Client: How does a small helical binder cover a patch of aromatic rings while also satisfying the polar and charged groups around them? My target is a reverse transcriptase from Bacteroidales, possibly just one domain of it.

Target sequence: MVNGVDFIPERDMELYEAYRRALKMREVKSHREAVMRAISSHASRFWISTLQAYRGILLIRKGKTKEKGRSIRNKMIDDIYGIYKELEKKREFKGSSVYFITSFAVYQTAPCFYISYSRALAIIQRINRERKNGR

Starting minibinder, 73 residues: MEEEEKELAREALRAVMKAFKRLHDRIEELLEENDDGDDDDDEAVQKEIKIADSSQEILVQIYQALQRIMSED

Structure prediction before any mutation:
């Protein structure tokens, strides 16, 4: 992963499409509200690598988490761990490694994009510029 | 597609899942061997992760589809 920054084109396009759908809603009165609704919409998966989720889950299992729900990333890891715990109970995952179960968990539908407003706005503005110039 | 073809697909998925479990077990072993904290620099770990990731989304989708079929029974 280059420099550890979340440059994830597939997530960015999903977020942008959610933003475009929000703009079409009658009750949405501003671009700011459309961005907020996009962030809160369901994502096709958790947009984090299996390795990063795995490391976070290992810390939780060892009781070494620093601040629960404090950062967006910690919130995401907590939510992934919840799914992990449900998968762990299934017969077909009995005896499976933590890494394997985590890999299935991160590909589940996520409840939101786990991204700040400022970063989401930057992504959306970048894609708007690209679509204007790339026609 | 009849019940015989569905059963063959189920068996094939089990075999694929078994192979992926062994691959993921190997990744976990490598991560435990490199417990110095920064596994991003380990070329062997990154290579195995890349191999595992290349079709993981498809595997999960197939698994979920079969689970829906078996629950509808």
């Amino acid at each position: 992963m280059v420099n550890g920054v979340d440059f994830i084109p597939e997530r960015d396009m999903e977020l942008y499409e959610a933003y475009r759908r929000a703009l079409k809603m009658r009750e949405v009165k501003s671009h700011r509200e459309a961005v907020m609704r996009a962030i809160s919409s369901h994502a096709s998966r958790f947009w984090i690598s299996t390795l990063q989720a795995y490391r976070g889950i290992l810390l939780i299992r060892k009781g070494k988490t620093k601040e629960k729900g404090r950062s967006i990333r910690n919130k995401m890891i907590d939510d992934i761990y919840g799914i992990y715990k449900e998968l762990e109970k299934k017969r077909e995952f009995k005896g499976s490694s933590v890494y394997f179960i985590t890999s299935f968990a991160v590909y589940q539908t996520a409840p939101c994009f786990y991204i700040s407003y400022s970063r989401a706005l930057a992504i959306i503005q970048r894609i708007n510029r690209e679509r204007k110039n790339g026609r | 597609m009849e019940e015989e073809e569905k059963e063959l697909a189920r068996e094939a998925l089990r075999a694929v899942m078994k192979a992926f479990k062994r691959l993921h077990d190997r990744i976990e072993e490598l991560l435990e061997e490199n417990d110095d904290g920064d596994d991003d620099d380990d070329e062997a770990v990154q290579k195995e992760i890349k191999i595992a990731d290349s079709s993981q989304e498809i595997l999960v989708q197939i698994y979920q589809a079969l689970q829906r079929i078996m629950s509808e029974d």

Consultant: Burying rings is generally favorable, but polar groups stripped of water need new partners. Your binder meets the site with two helices and the loop between them. All the structures and outcomes here come from computation, not experiment. Each candidate is built on the running best and compared with it.

Client: Judge the E28R/D38G/Q56N candidate: does predicted binding drop?

Consultant: Yes, it drops steeply, and no reliable complex emerges. Binder Glu28 normally hydrogen-bonds to target Ser97 and the backbone of Val98 and Tyr99, while binder Gln56 bonds to target Ser103. Reversing one's charge and shortening the other could disrupt both sites, though the edits can't be separated.

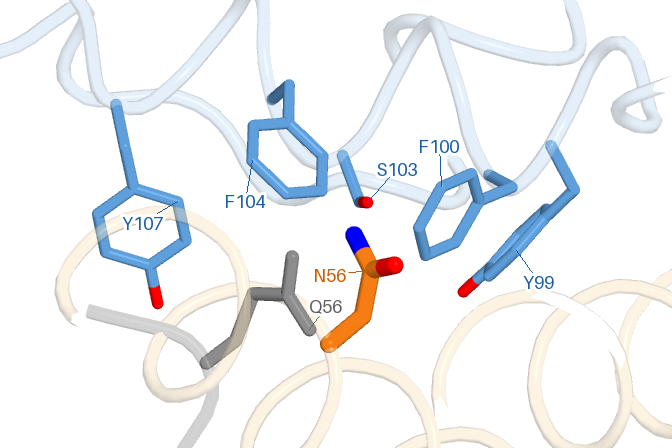
Q56N laid onto the earlier pose, with the old side chain gray, the new one orange, and target residues including Ser103 and Tyr107 blue. Each close-up shows one of several predicted models, with close polar atoms joined by dashes; the discussion ignores those that don't recur across predictions.

Client: Would F20I/I27L/D40L be a gain or a loss?

Consultant: A large predicted loss, with the binder's placement left uncertain. Binder Ile27 rests against target Tyr99, Phe20 grazes target Phe100, and Asp40 has no stable partner. Altered hydrophobic shapes may fit poorly, but these modest contacts don't explain so large a fall.

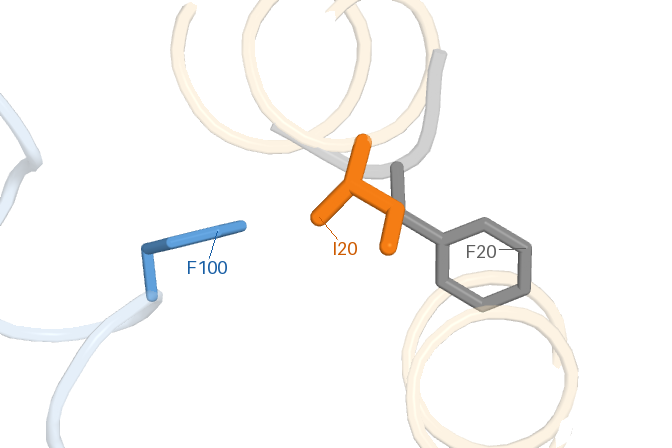
F20I beside target Phe100.

Client: What's the binding outcome of M17W/E57Q?

Consultant: A predicted reduction. Binder Trp17 keeps methionine's contact with target Phe100 and adds Glu92 and Phe93; binder Gln57 keeps target Tyr107 and adds Arg45. But the binder shifts, and its Lys21 and Asp25 lose hydrogen bonds to target Glu92, Ser96 and Ser97. The extra packing apparently doesn't repay that.

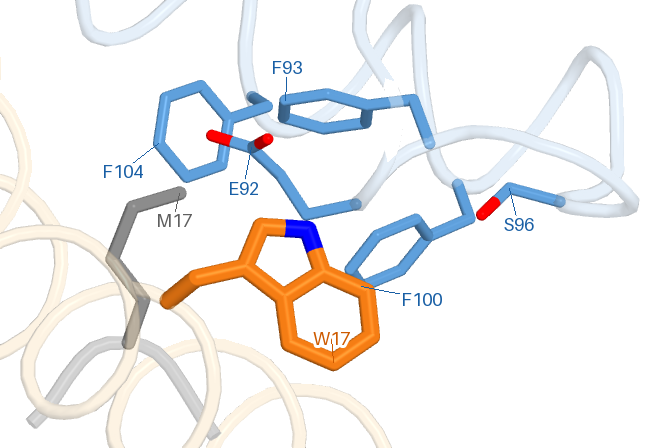
M17W near target Glu92, Phe93 and Phe100, with the old binder laid onto the new pose.

Client: Is A12E neutral as far as binding goes?

Consultant: No, it's predicted to be detrimental. Neither residue makes lasting contact with the target. Binder Tyr63 loses its hydrogen bond to target Glu92, but nothing local explains why.

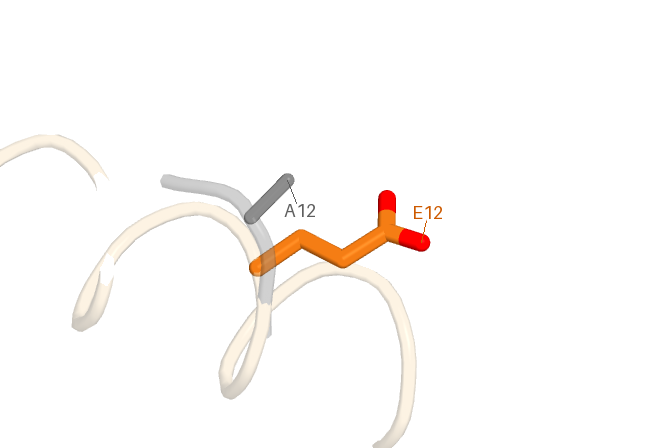
A12E, with the old binder laid onto the new pose and no target residue close enough to draw.

Client: Judge Q56N alone: does binding drop?

Consultant: Yes, modelled binding drops sharply. Binder Asn56 still touches target Tyr107 but loses glutamine's packing and hydrogen bond with Ser103. Binder Lys21 also loses its hydrogen bonds. Asparagine offers the same amide on a chain one carbon shorter, so reach seems to matter.

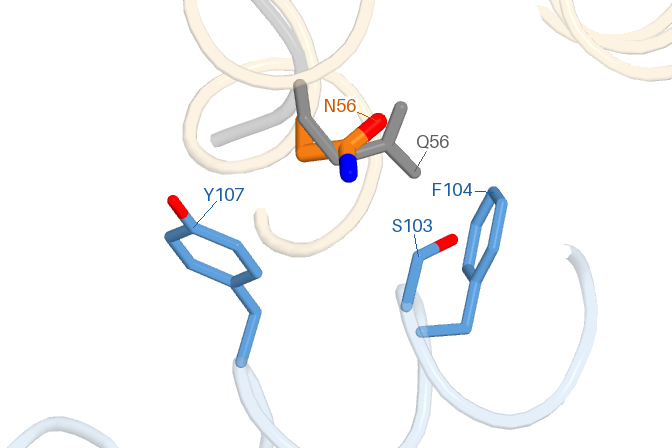
Q56N with target Ser103, Phe104 and Tyr107.

Client: Would H24F/L31D/Q46N be a gain or a loss?

Consultant: A heavy computed loss, without a dependable bound arrangement. Binder Leu31 lies against target Leu51, Tyr54 and Tyr99, where a carboxylate would probably be costly to bury. However, binder His24 also covers target Tyr99 and Phe100, and Gln46 brushes target Leu51, so the blame may be shared.

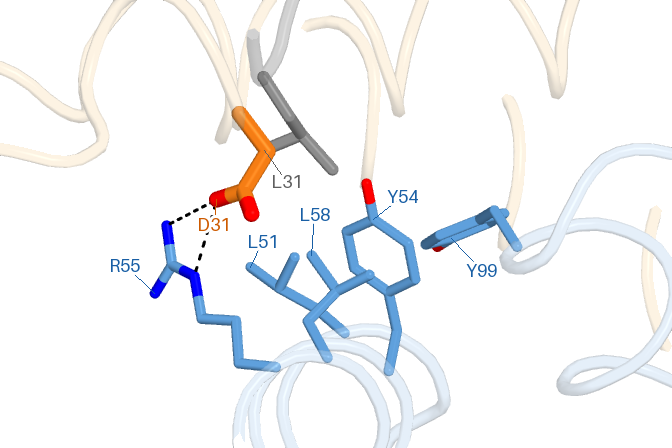
L31D among target Leu51, Tyr54 and Tyr99.

Client: What's the outcome of L13M/S55T/Y63W?

Consultant: A reduction in predicted binding. Binder Trp63 touches target Lys90 and Phe104, giving up tyrosine's contacts with Glu92 and Phe93. Binder Met13 only skims target Glu92, and Thr55 has no partner. The binder also moves, losing the hydrogen bonds from its Lys21 and Asp25, which may be part of the cost.

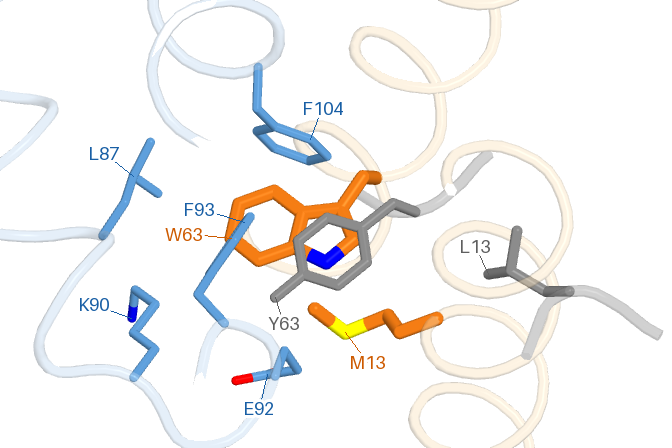
Y63W and L13M near target Lys90, Glu92, Phe93 and Phe104.

Client: Is Q56A/E57K neutral?

Consultant: No, it's expected to be detrimental. Binder Lys57 gains a salt bridge to target Glu10, but Ala56 cannot hydrogen-bond through its side chain to target Ser103, and binder Gln64 lets go of target Gln108. That again suggests the serine contact is valuable.

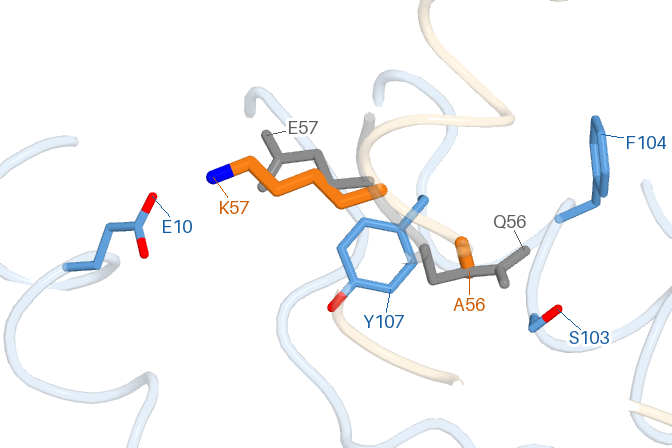
Q56A and E57K with target Glu10, Ser103 and Tyr107.

Client: Judge D25L: does binding drop?

Consultant: Yes, it falls a long way in the prediction. Binder Asp25 hydrogen-bonds to target Ser97, whereas leucine finds no lasting contact. This spot seems to need a polar partner for the serine.

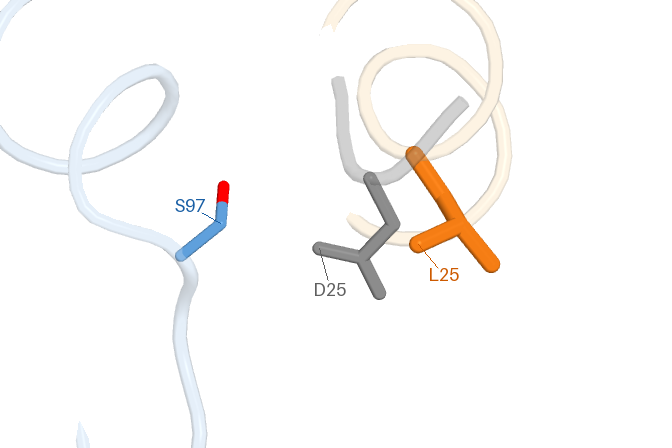
D25L beside target Ser97.

Client: Would D39L/Y63M be a gain or a loss?

Consultant: A large predicted loss, and the binder can't be placed with confidence. The edits remove binder Asp39's salt bridge to target Arg55, along with the Tyr63 ring and hydroxyl that engage target Glu92, Phe93 and Phe104. Either removal could be responsible.

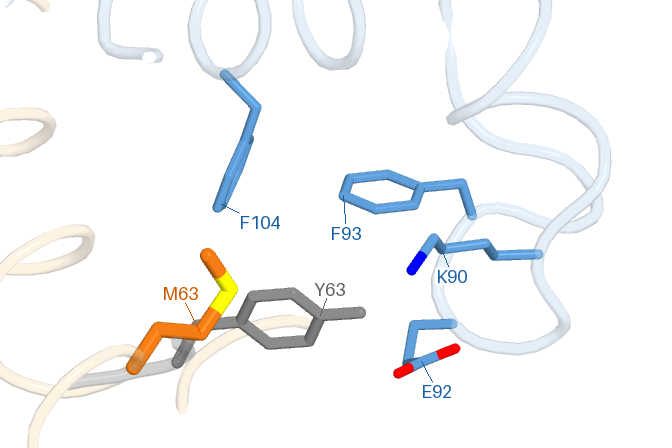
Y63M near target Glu92, Phe93 and Phe104.

Client: What's the binding outcome of E28Q/Q64R/L66Y?

Consultant: A predicted improvement, so this replaces the starting design as the running best. Binder Gln28 keeps the packing against target Tyr54 and the backbone bonds to Val98 and Tyr99, though not the Ser97 bond. Binder Arg64 bonds to the backbone of target Tyr107 instead of to Gln108, and binder Tyr66 just reaches target Glu92. No single edit can take the credit.

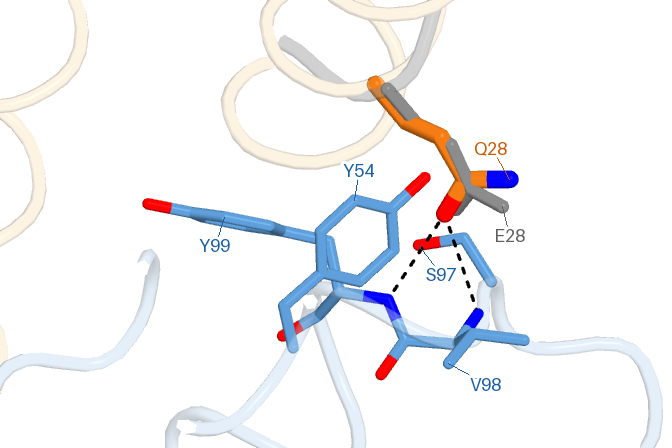
E28Q with target Tyr54, Ser97, Val98 and Tyr99.

Client: Is Y63W/Q67E neutral?

Consultant: No, it's predicted to be beneficial, and both edits carry forward. Binder Trp63 preserves tyrosine's contacts, including the hydrogen bond to target Glu92, and extends to Leu87 and Lys90. Binder Glu67, replacing an unengaged glutamine, forms a salt bridge with target Lys90, despite the like charge of Glu92 nearby. Tryptophan sits differently in L13M/S55T/Y63W, so its value probably depends on its surroundings.

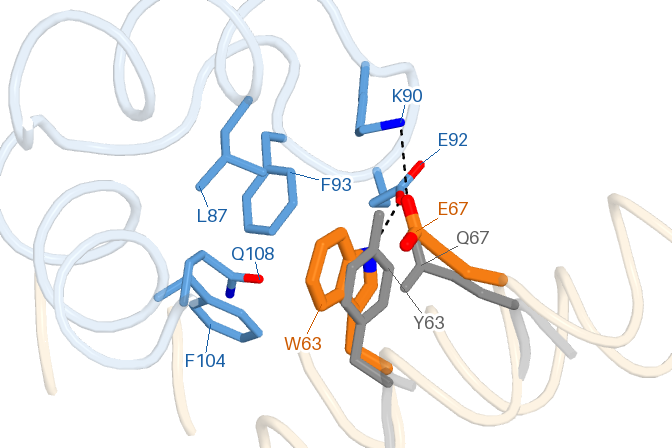
Y63W and Q67E among target Leu87, Lys90, Glu92, Phe93 and Phe104.

Client: Judge M17V/D53Y: does binding drop?

Consultant: Yes, computed binding drops severely, leaving no trustworthy complex. Binder Met17 now nestles against target Glu92, Phe93, Phe100 and Phe104, which short, branched valine probably cannot span. Binder Asp53 only grazes target Thr50, but a bulky tyrosine there could also interfere.

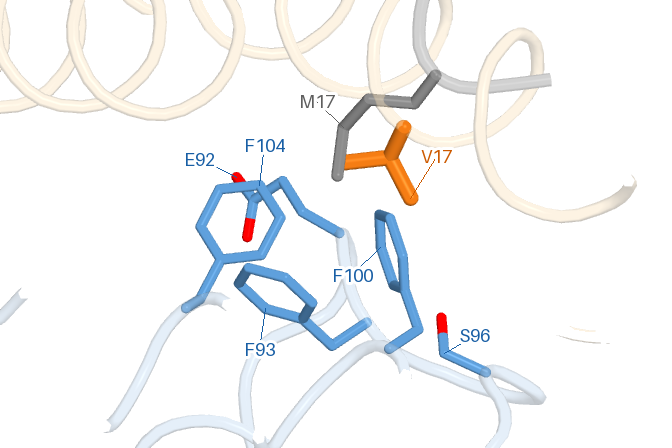
M17V near target Glu92, Phe93, Phe100 and Phe104.

Client: Would Q28E/S71A be a gain or a loss?

Consultant: A large predicted loss. Binder Glu28 regains target Ser97 but loses the backbone bonds to Val98 and Tyr99. Binder position 71 has no stable contact either way, making Q28E the likelier cause. Glutamate does make those bonds in the starting design, so the neutral amide may simply suit the present interface better, perhaps by being cheaper to bury.

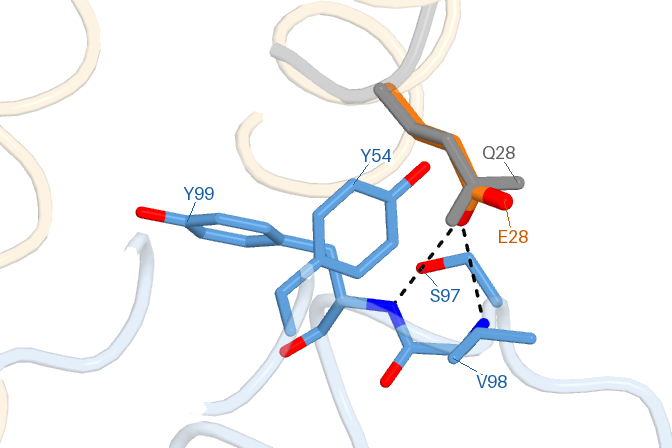
Q28E with target Tyr54, Ser97, Val98 and Tyr99.

Client: What's the outcome of Q28V/D53G/W63V?

Consultant: A major reduction in expected binding, with no convincing placement. Valine can supply neither the hydrogen bonds of binder Gln28 nor the broad surface of Trp63, and glycine may loosen the second helix. Their shares can't be told apart.

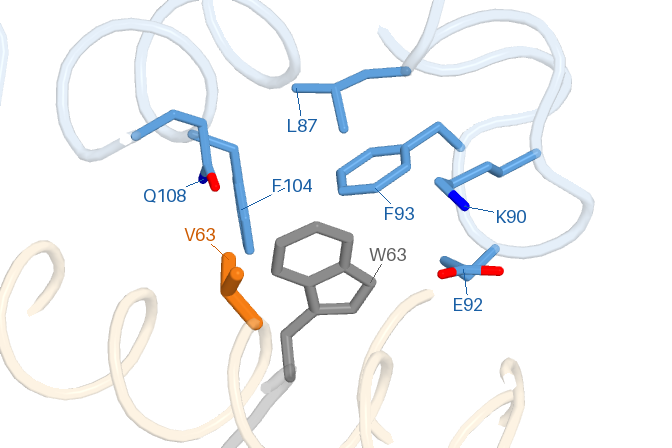
W63V laid onto the earlier pose, near target Leu87, Lys90, Glu92, Phe93 and Phe104.

Client: Is E57D neutral?

Consultant: Yes, it's about neutral in the prediction, and the running best stays. Both acids lean on target Tyr107, so the extra length appears unnecessary.

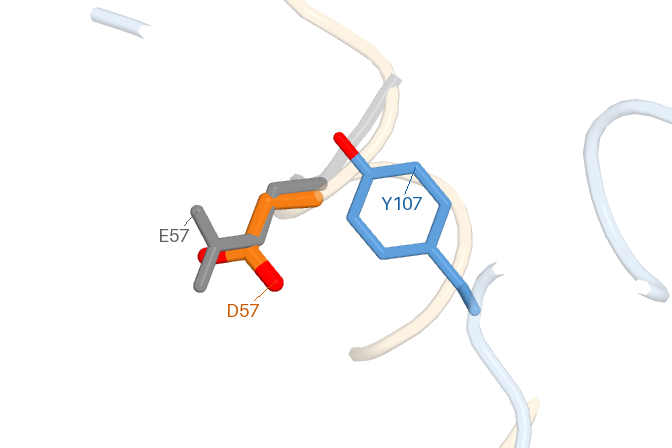
E57D beside target Tyr107.

Client: Judge R14D: does binding drop?

Consultant: No, predicted binding climbs, and the edit is kept. Binder Arg14 has no stable partner, whereas Asp14 forms a salt bridge with target Arg91. That arginine also gains packing from binder Arg10 and a hydrogen bond from binder Tyr66. A complementary charge plausibly draws it into the interface.

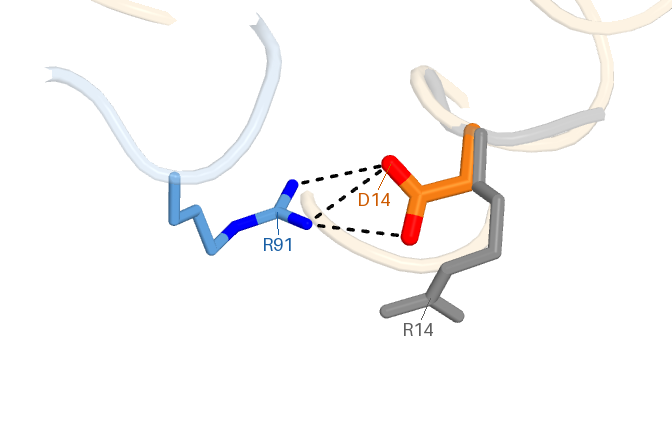
R14D beside target Arg91.

Client: Would F20A/E48L/E57A be a gain or a loss?

Consultant: Neither one, as modelled, so these edits aren't adopted. Binder Ala20 still brushes target Phe100, Ala57 still meets target Tyr107, and binder position 48 remains unengaged. The original side chains seem to contribute little here.

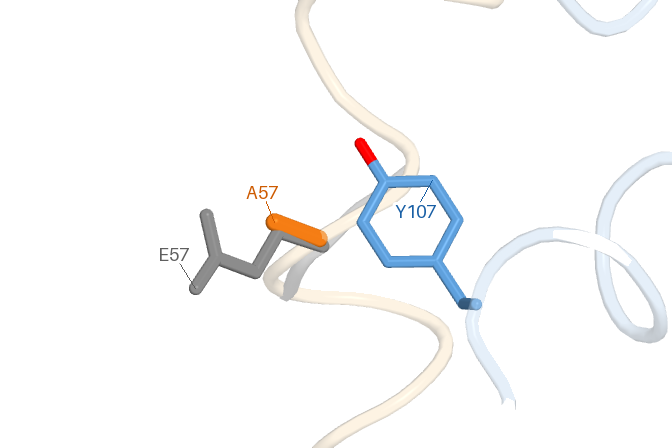
E57A beside target Tyr107.

Client: Which design is best overall?

Consultant: The one carrying R14D/E28Q/Y63W/Q64R/L66Y/Q67E. It is predicted to bind far better than the start, with a confidently modelled interface.

Final sequence: MEEEEKELAREALDAVMKAFKRLHDRIQELLEENDDGDDDDDEAVQKEIKIADSSQEILVQIWRAYERIMSED

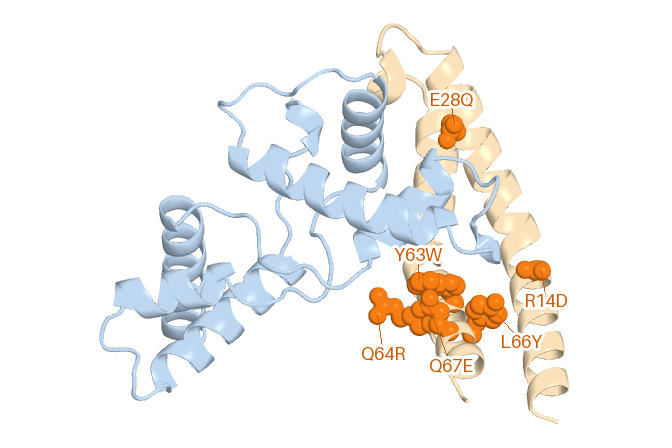
The final complex, with the target pale blue, the binder pale orange, and side chains that differ from the start as orange spheres.

Client: So what does this target want from a binder?

Consultant: The predictions favor broad nonpolar coverage of its rings. Long, flexible binder Met17 and large, aromatic Trp63 cover target Phe93 and Phe104, with Met17 also reaching target Phe100. Binder Leu59 and Val60 add aliphatic packing against target Phe104, while binder His24, Ile27 and Leu31 gather around target Tyr99.

Around that core, they favor polar groups with enough reach: binder Gln56 for target Ser103, Asp25 for target Ser97, and neutral Gln28 for the backbone of target Val98 and Tyr99. Binder Lys21 and Arg64 bond to the target's backbone at Glu92 and Tyr107, respectively. At the rim, acids at binder positions 14, 39 and 67 pair with target Arg91, Arg55 and Lys90, though only Asp14's benefit is isolated. Binder position 57 appears tolerant of smaller side chains.

On the binder, the predictions argue against shortening Gln56 or putting leucine in place of Asp25. Less directly, since those edits come in groups, they disfavor charge at 28 or 31, valine at 17, losing the ring at 63, and added bulk that shifts the binder off its hydrogen bonds.